The target is a bacterial collagen-like protein.

Target sequence: MKHSKSLLPLLSILLLTQACTITNEGPRGPQGNDGADGVQIYSSTSTIFADDFDIVDEFVSINEFEWDLLDESTVDEGLVLGYLQFEGTTSWHALPFSTPFENDLVNLRYVFDINSFDLLLEGEVADNNEVNEDLFDGDVLRVVAIPPSLLFKSKGLDYRNYNQVAEFYGLDDE

Starting minibinder: QPDEKYIRLPLPNISEDEAYAVAENMAAKARRIYGDDYEVSYSVELVSEGSPNGSYEIEIRVRRKQ

In silico complex, binder last:
């Protein structure tokens, strides 16, 4: 995250009754069902660059993002969700994202703490997997932070499906 | 070096056109990674139907030139 500066039949009826959501992108999101003022869902969108990864051990590279909107309550009791969009596409794929590469797995995952979100690129290498930083170069990372007061536990919300999450919480498209 | 290498990407909830775009971009990345001594090809397979989008798997194949 480069925010030095992202800083929803029966189920449809249930989702409609719980669609009071506030977004933080410019004007507040949908106001028809007014959410709690002063409580916001945050998102951040960044391009992934191979050059921003630093090797931290034999099989792990890290790309560190500062994100000062990640507060203690969200980190401890909320939900922090990462999504990958391949360059030139509109679909979002939930992290962690794993792909076979030769005889190994390459894993794009994240860790987070107060004020930080770190993208980790991991591989187990039979013969050396130093090229894995280039695999996601130019692709897009989106991170969504949901404070605990806005977590929704109804059936049918699949947090791995970005479009469901965005529709339910009224997140702006970027 | 092995005779053939591959990269496989599971792409749930994506259109066919977008799956091919990912395959093209990843093949281009693979050509840069492995260089002119290798040839790169790809395939796109529909794994399951869906609405509005299905799920695809792409496979990038990298083979040393003769």
């Amino acid at each position: 995250m480069k925010h030095s500066k992202s800083l929803l039949p029966l189920l449809s009826i249930l989702l409609l009754t719980q669609a009071c959501t506030i977004t933080n992108e410019g004007p507040r999101g949908p106001q028809g069902n007014d959410g709690a003022d002063g409580v916001q869902i945050y998102s951040s969108t960044s391009t992934i660059f191979a050059d921003d990864f630093d090797i931290v051990d034999e099989f792990v590279s890290i790309n560190e993002f500062e994100w000062d909107l990640l507060d203690e309550s969200t980190v401890d009791e909320g939900l922090v969700l990462g999504y990958l969009q391949f360059e030139g596409t509109t679909s979002w794929h939930a992290l962690p994202f794993s792909t076979p590469f030769e005889n190994d797995l390459v894993n794009l995952r994240y860790v987070f703490d107060i004020n930080s979100f770190d993208l980790l690129l991991e591989g187990e290498v039979a013969d050396n997997n130093e090229v894995n930083e280039d695999l996601f170069d130019g692709d897009v990372l989106r991170v969504v932070a949901i404070p605990p007061s806005l977590l929704f536990k109804s059936k049918g919300l699949d947090y791995r499906n970005y479009n469901q999450v965005a529709e339910f919480y009224g997140l702006d498209d970027e | 070096q092995p005779d053939e290498k591959y990269i496989r990407l599971p792409l749930p909830n994506i259109s066919e056109d977008e799956a091919y775009a990912v395959a093209e971009n990843m093949a281009a990345k693979a050509r840069r990674i492995y260089g002119d001594d290798y040839e790169v090809s790809y395939s796109v397979e529909l794994v399951s139907e869906g609405s509005p989008n299905g799920s695809y798997e792409i496979e990038i194949r990298v083979r040393r030139k003769q």

Every structure and binding outcome here is computed, and none has been measured.

The first mutant is I7L, in the binder's first strand. The starting design has no reliable placement on the target, so Ile7 has no contacts to assign. The mutant is predicted to bind about as strongly as the start, which remains the current lead. Leu7 rests against target Thr99 and Val106, but that brings no clear advantage.

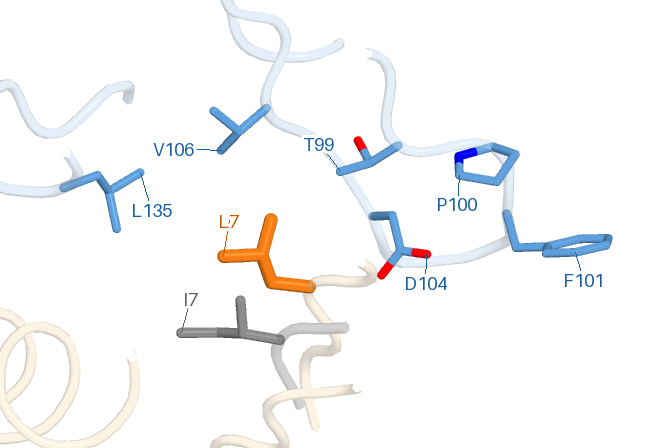
I7L near target Thr99, Phe101 and Val106, with the old side chain in gray, the new one in orange and target residues in blue. The close-ups each come from a single predicted structure, whose polar contacts are dashed; the text follows the consensus of the predictions, so the two can differ.

Next door is Y6L, again with no dependable contacts for the old residue. The predicted call is little change in binding. The binder still does not settle into a pose, so there is no structural explanation to offer, and Tyr6 stays.

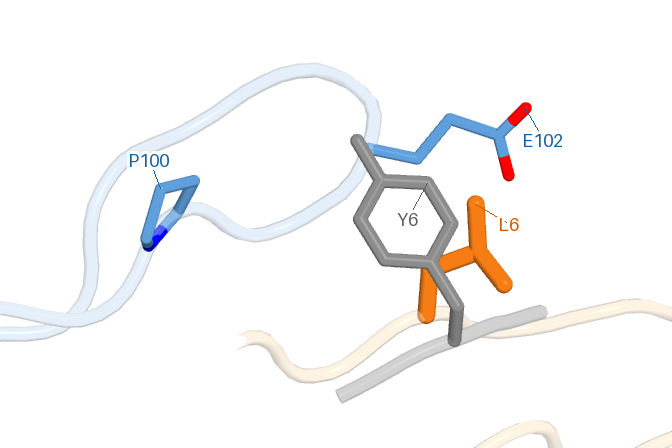
Y6L with target Pro100 and Glu102.

I14V+E18H edits the first strand and the helix together, at two residues whose partners are likewise unknown. The computed verdict is destabilizing for binding. Placement stays uncertain, and the loss cannot be pinned on either edit.

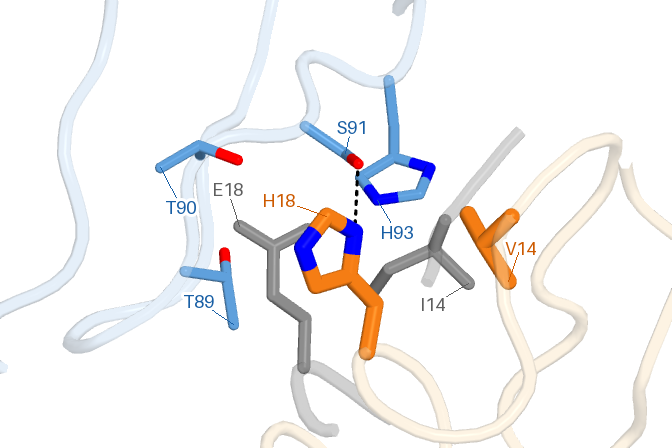
I14V+E18H with target Thr89, Thr90, Ser91 and His93.

L9F replaces a first-strand leucine that has no assignable contacts. This mutant is predicted to bind far more strongly than the start and becomes the current lead. The binder now has a defined pose, with Phe9 against target Phe97. The larger aromatic side chain probably fills a hydrophobic patch well enough to anchor the strand.

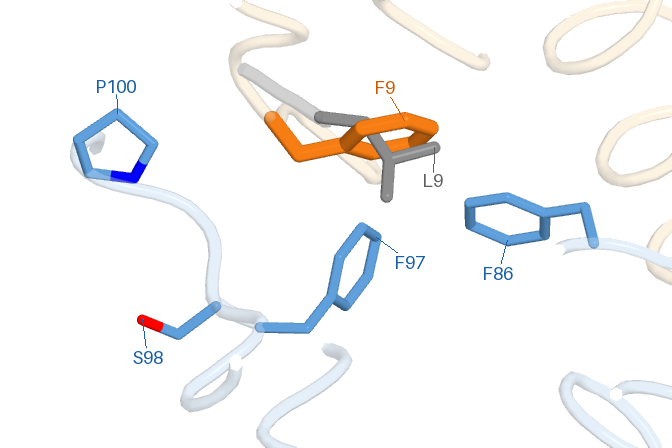
L9F with target Phe86 and Phe97, the old binder laid onto the new pose.

On that background comes R8Y+E18N. Binder Arg8 lies against target Phe101, while Glu18 touches target Thr89 and hydrogen-bonds to the Thr90 backbone. The prediction is reduced binding. Tyr8 only grazes target Thr99 and Pro100, and Asn18 bonds to target Thr90 and touches Ser91. Elsewhere, binder Asn25 and Ile33 pick up target Phe86 and Phe101, respectively. Losing the arginine's packing or the glutamate's reach may outweigh these gains, but the pair does not separate the two.

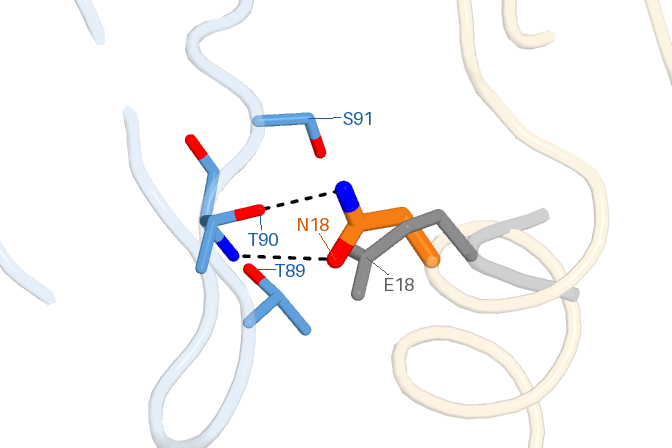
E18N with target Thr89, Thr90 and Ser91.

K29R changes a helix lysine that forms a salt bridge with target Asp139, hydrogen-bonds to the backbones of Leu135 and Asp137, and leans on Leu135. The modelled verdict is strongly destabilizing for binding. The defined pose disappears even though the charge is conserved, which suggests that this version of the interface cannot accommodate the bulkier guanidinium group.

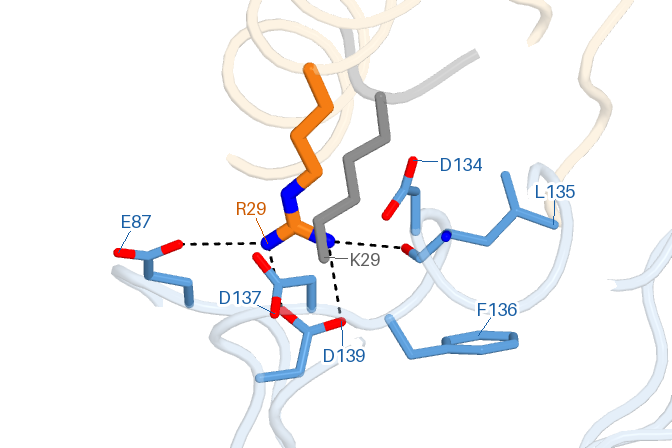
K29R with target Glu87, Leu135, Asp137 and Asp139.

E57D shortens a third-strand glutamate that just brushes target Phe101. The mutant is expected to bind about as well as the current lead. Asp57 has no lasting contact with the target, as suits a peripheral position, and the edit is not kept.

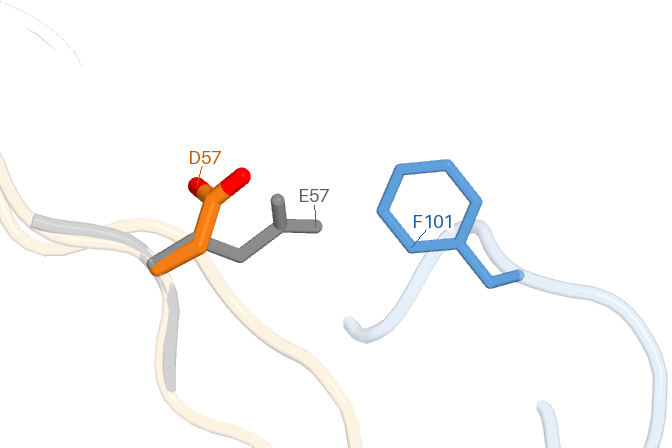
E57D with target Phe101.

R8Y+N25Y puts tyrosines in place of Arg8, which contacts target Phe101, and helix residue Asn25, which hydrogen-bonds to the backbone of target Glu87. The predicted call is a large drop in binding. No reliable pose remains. A bulky ring at position 25 may crowd the target loop, although the effect of Tyr8 is mixed in.

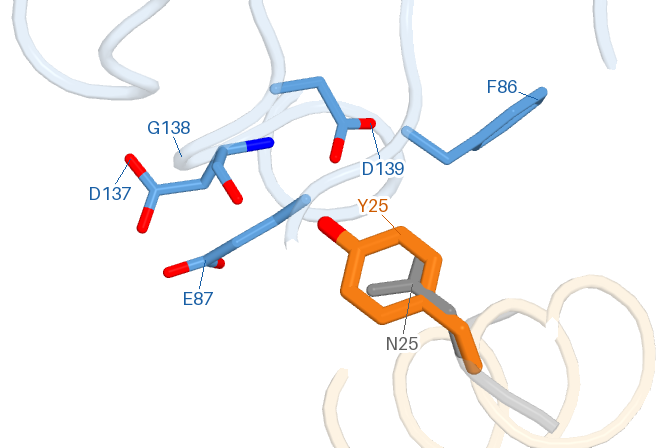
N25Y with target Phe86, Glu87 and Asp139, the mutant laid onto the earlier design's pose.

N25S+V62I changes the same Glu87-bonded asparagine, along with a third-strand valine that has no persistent target contact. The computed verdict is strongly stabilizing for binding, and both edits join L9F in the current lead. Ser25 keeps the backbone hydrogen bond, while Ile62 stays off the interface. Binder Phe9 gains target Phe86, and Arg32 gains a salt bridge to target Glu87. Binder Glu18 shifts its packing from target Thr89 to Ser91, which binder Ile14 releases. The smaller serine plausibly lets the helix seat better, but Ile62 could contribute through the binder's own fold.

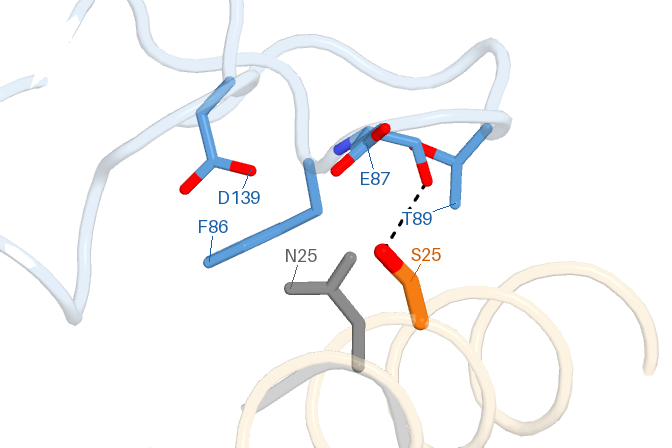
N25S with target Phe86, Glu87, Thr89 and Asp139.

S25D+Y34I alters two helix residues: Ser25, bonded to the target Glu87 backbone, and Tyr34, which lies against target Phe101 and Glu102 and hydrogen-bonds to the latter. The mutant is predicted to bind far less strongly than the current lead. Asp25 puts a negative charge beside target Glu87 and Asp139, and Ile34 keeps the packing without the hydrogen bond. Among other shifts, binder Phe9 loses target Phe86. Charge repulsion and the missing hydrogen bonds could both be responsible.

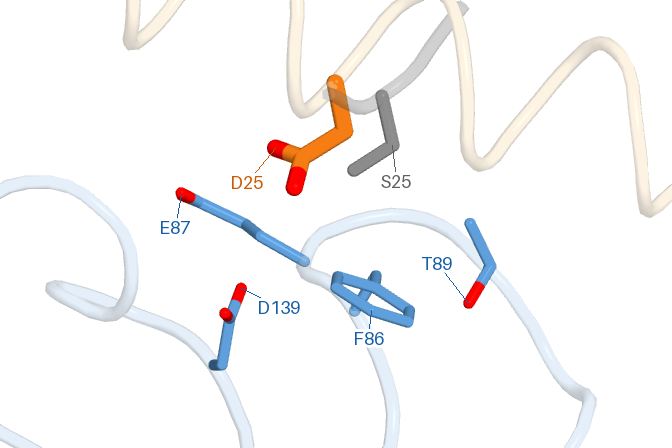
S25D with target Phe86, Glu87, Thr89 and Asp139.

R8N edits an arginine that now rests on target Pro100 and hydrogen-bonds through its own backbone to target Thr99. The prediction is essentially unchanged binding, so Arg8 stays. Asn8 gives up the proline contact but retains the bond, suggesting that the main chain does much of the work here.

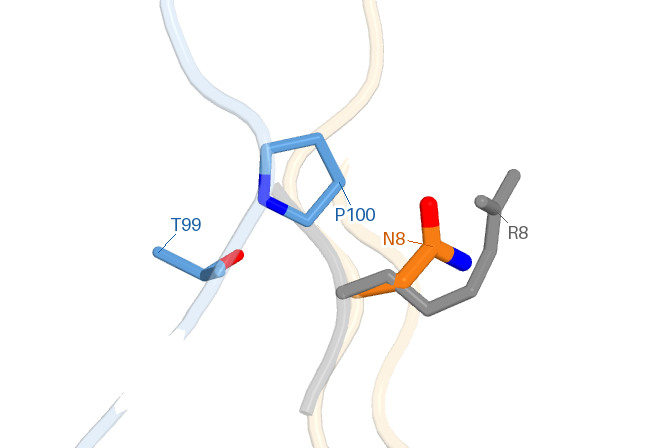
R8N with target Thr99 and Pro100.

A21T enlarges a helix alanine that makes only glancing contact with target Thr89. The modelled verdict is heavily destabilizing for binding. Thr21 presses on target Gly88 and Thr89, and a few contacts appear elsewhere, but binder Val22 loses target Thr89 and Ser25 loses its bond to target Glu87. The branched side chain likely acts as a wedge between helix and loop, so added contact comes at the neighbours' expense.

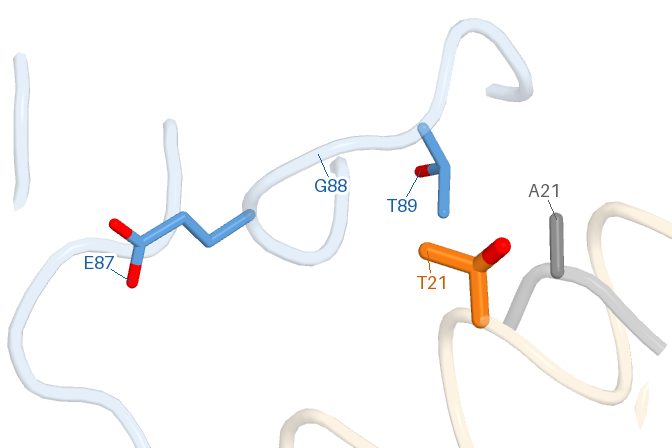
A21T with target Glu87, Gly88 and Thr89.

F9I replaces the ring that sits against target Phe86 and Phe97. This mutant is expected to bind less strongly than the current lead. Ile9 still reaches both phenylalanines, but binder Leu11, Met26 and Tyr34 lose their packing with target His93, Leu135 and Glu102, respectively. Taken with the earlier leucine, this suggests that the ring's size and shape matter beyond hydrophobicity alone.

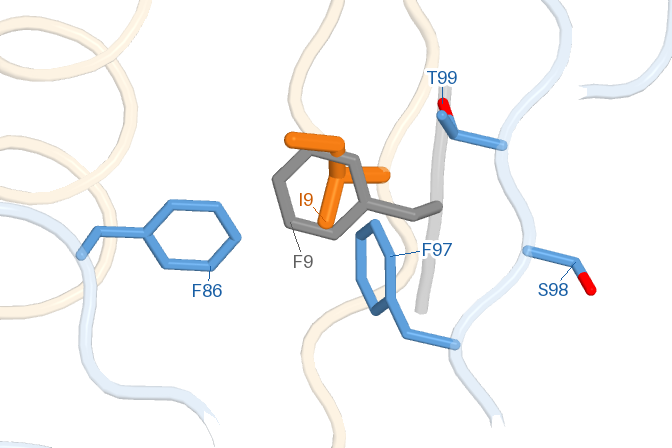
F9I with target Phe86 and Phe97.

K29R comes up again, now with Ser25 and Ile62 present. The lysine still pairs with target Asp139 and bonds to the Leu135 and Asp137 backbones. The predicted call is no real change in binding, and Lys29 is retained. Arg29 preserves those interactions and adds a salt bridge to target Glu87, while binder Glu18 loses hydrogen bonds to target Thr90 and Ser91. Gains and losses may cancel, and the contrast with the earlier K29R shows how much an edit can depend on its background.

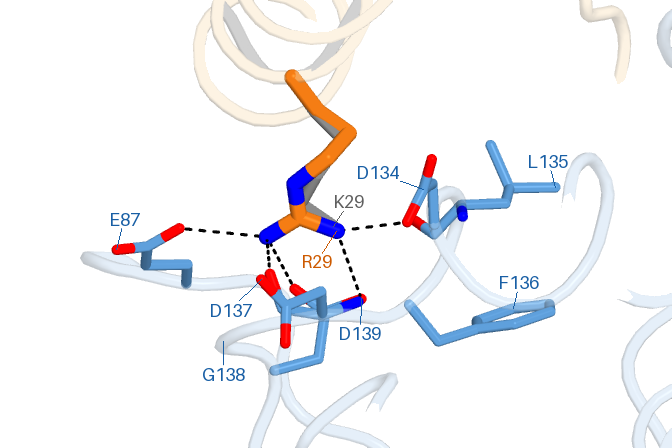
K29R with target Glu87, Leu135, Asp137 and Asp139.

Y6F removes the hydroxyl from a first-strand tyrosine that skims target Pro100 and Phe101. The computed verdict is neutral for binding. Phe6 makes the same faint contacts, so the hydroxyl seems to matter little, and the current lead stands.

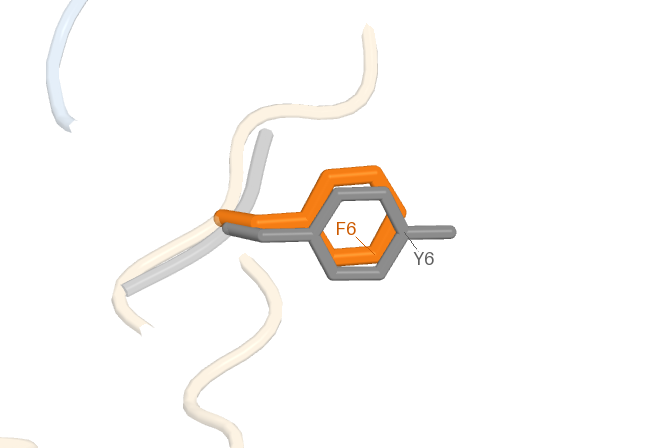
Y6F, with no target residue close enough to be drawn.

E18M+S25N replaces Glu18, which hydrogen-bonds to the backbones and side chains of target Thr90 and Ser91, and Ser25, which bonds to the target Glu87 backbone. The mutant is predicted to bind much more weakly than the current lead. Met18 lies along target Thr89, Thr90 and Ser91 without any hydrogen bonds, while Asn25 keeps its bond. Losing the polar network is a plausible cause, but so is undoing the serine from the earlier gain.

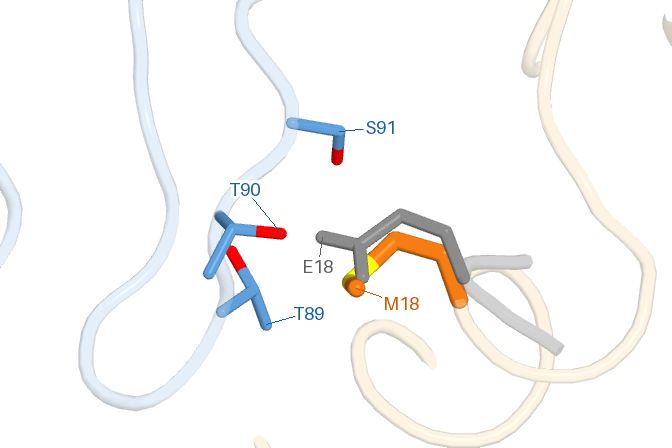
E18M with target Thr89, Thr90 and Ser91.

I7E introduces a charge where the first-strand isoleucine nestles against target Thr99 and Phe101. The prediction is sharply reduced binding. Glu7 retains only the Phe101 contact, and binder Phe9 loses target Phe86. A carboxylate is probably costly to strip of water on this largely nonpolar surface.

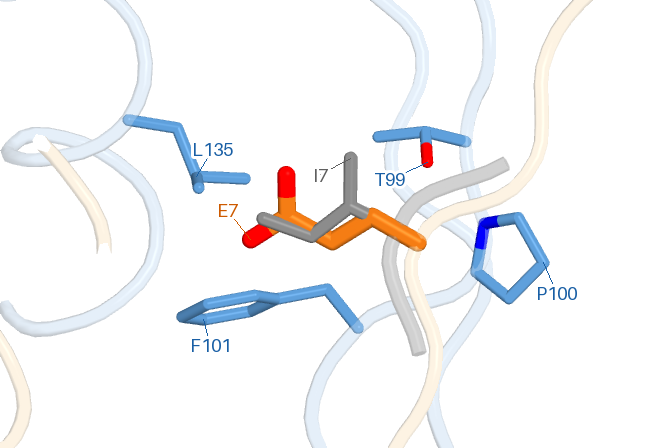
I7E with target Thr99, Pro100, Phe101 and Leu135.

F9L+S25R changes both the ring contacting target Phe86 and Phe97 and the serine bonded to target Glu87. The modelled verdict is severely destabilizing for binding. The binder can no longer be placed reliably. Leu9 was also present in the unsettled starting design, and arginine may be too large for position 25 despite the acidic target residues nearby, so either edit could be responsible.

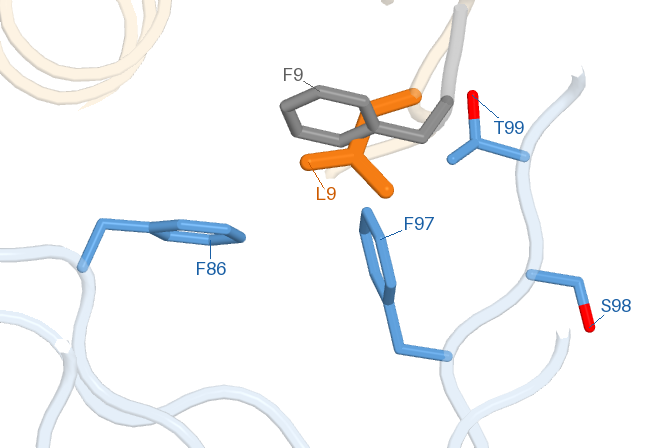
F9L with target Phe86 and Phe97, the mutant laid onto the earlier design's pose.

The best design overall is L9F+N25S+V62I, which has a confidently modelled interface and is predicted to bind far better than the start.

Final sequence: QPDEKYIRFPLPNISEDEAYAVAESMAAKARRIYGDDYEVSYSVELVSEGSPNGSYEIEIRIRRKQ

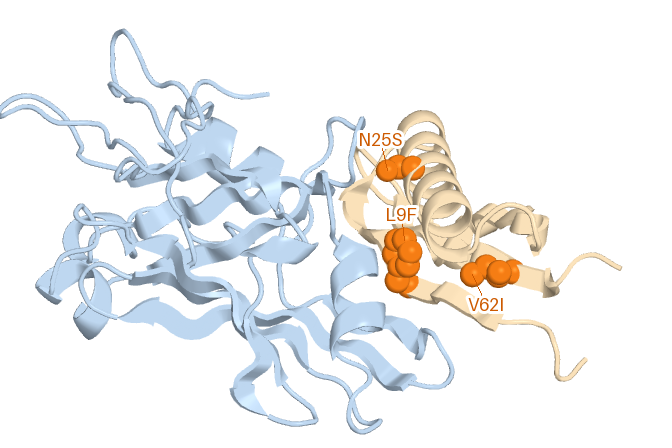
The final complex, with the target in pale blue, the binder in pale orange and the side chains changed by L9F+N25S+V62I as orange spheres.

For this target, the predictions favor a hydrophobic face on the binder's first strand: Phe9 against target Phe86 and Phe97, flanked by Ile7 on target Thr99 and Phe101 and by Leu11 on target His93. Position 8 appears to contribute mainly a backbone hydrogen bond. On the binder's helix, Val22, Met26, Ile33 and Tyr34 extend the packing.

Around that core, they favor Glu18 hydrogen-bonding to target Thr90 and Ser91, with positive charges at Lys29 and Arg32 facing target Asp139 and Glu87. Where the helix meets the target loop from Glu87 to Thr89, the small Ala21 and Ser25 fare best, though position 25 is never changed alone. The predictions argue against extra bulk at those two positions, negative charge at 7 and probably 25, and an aliphatic replacement for Phe9. Arginine at 29 is at best neutral, and the edits tried at peripheral positions 6 and 57 make little difference.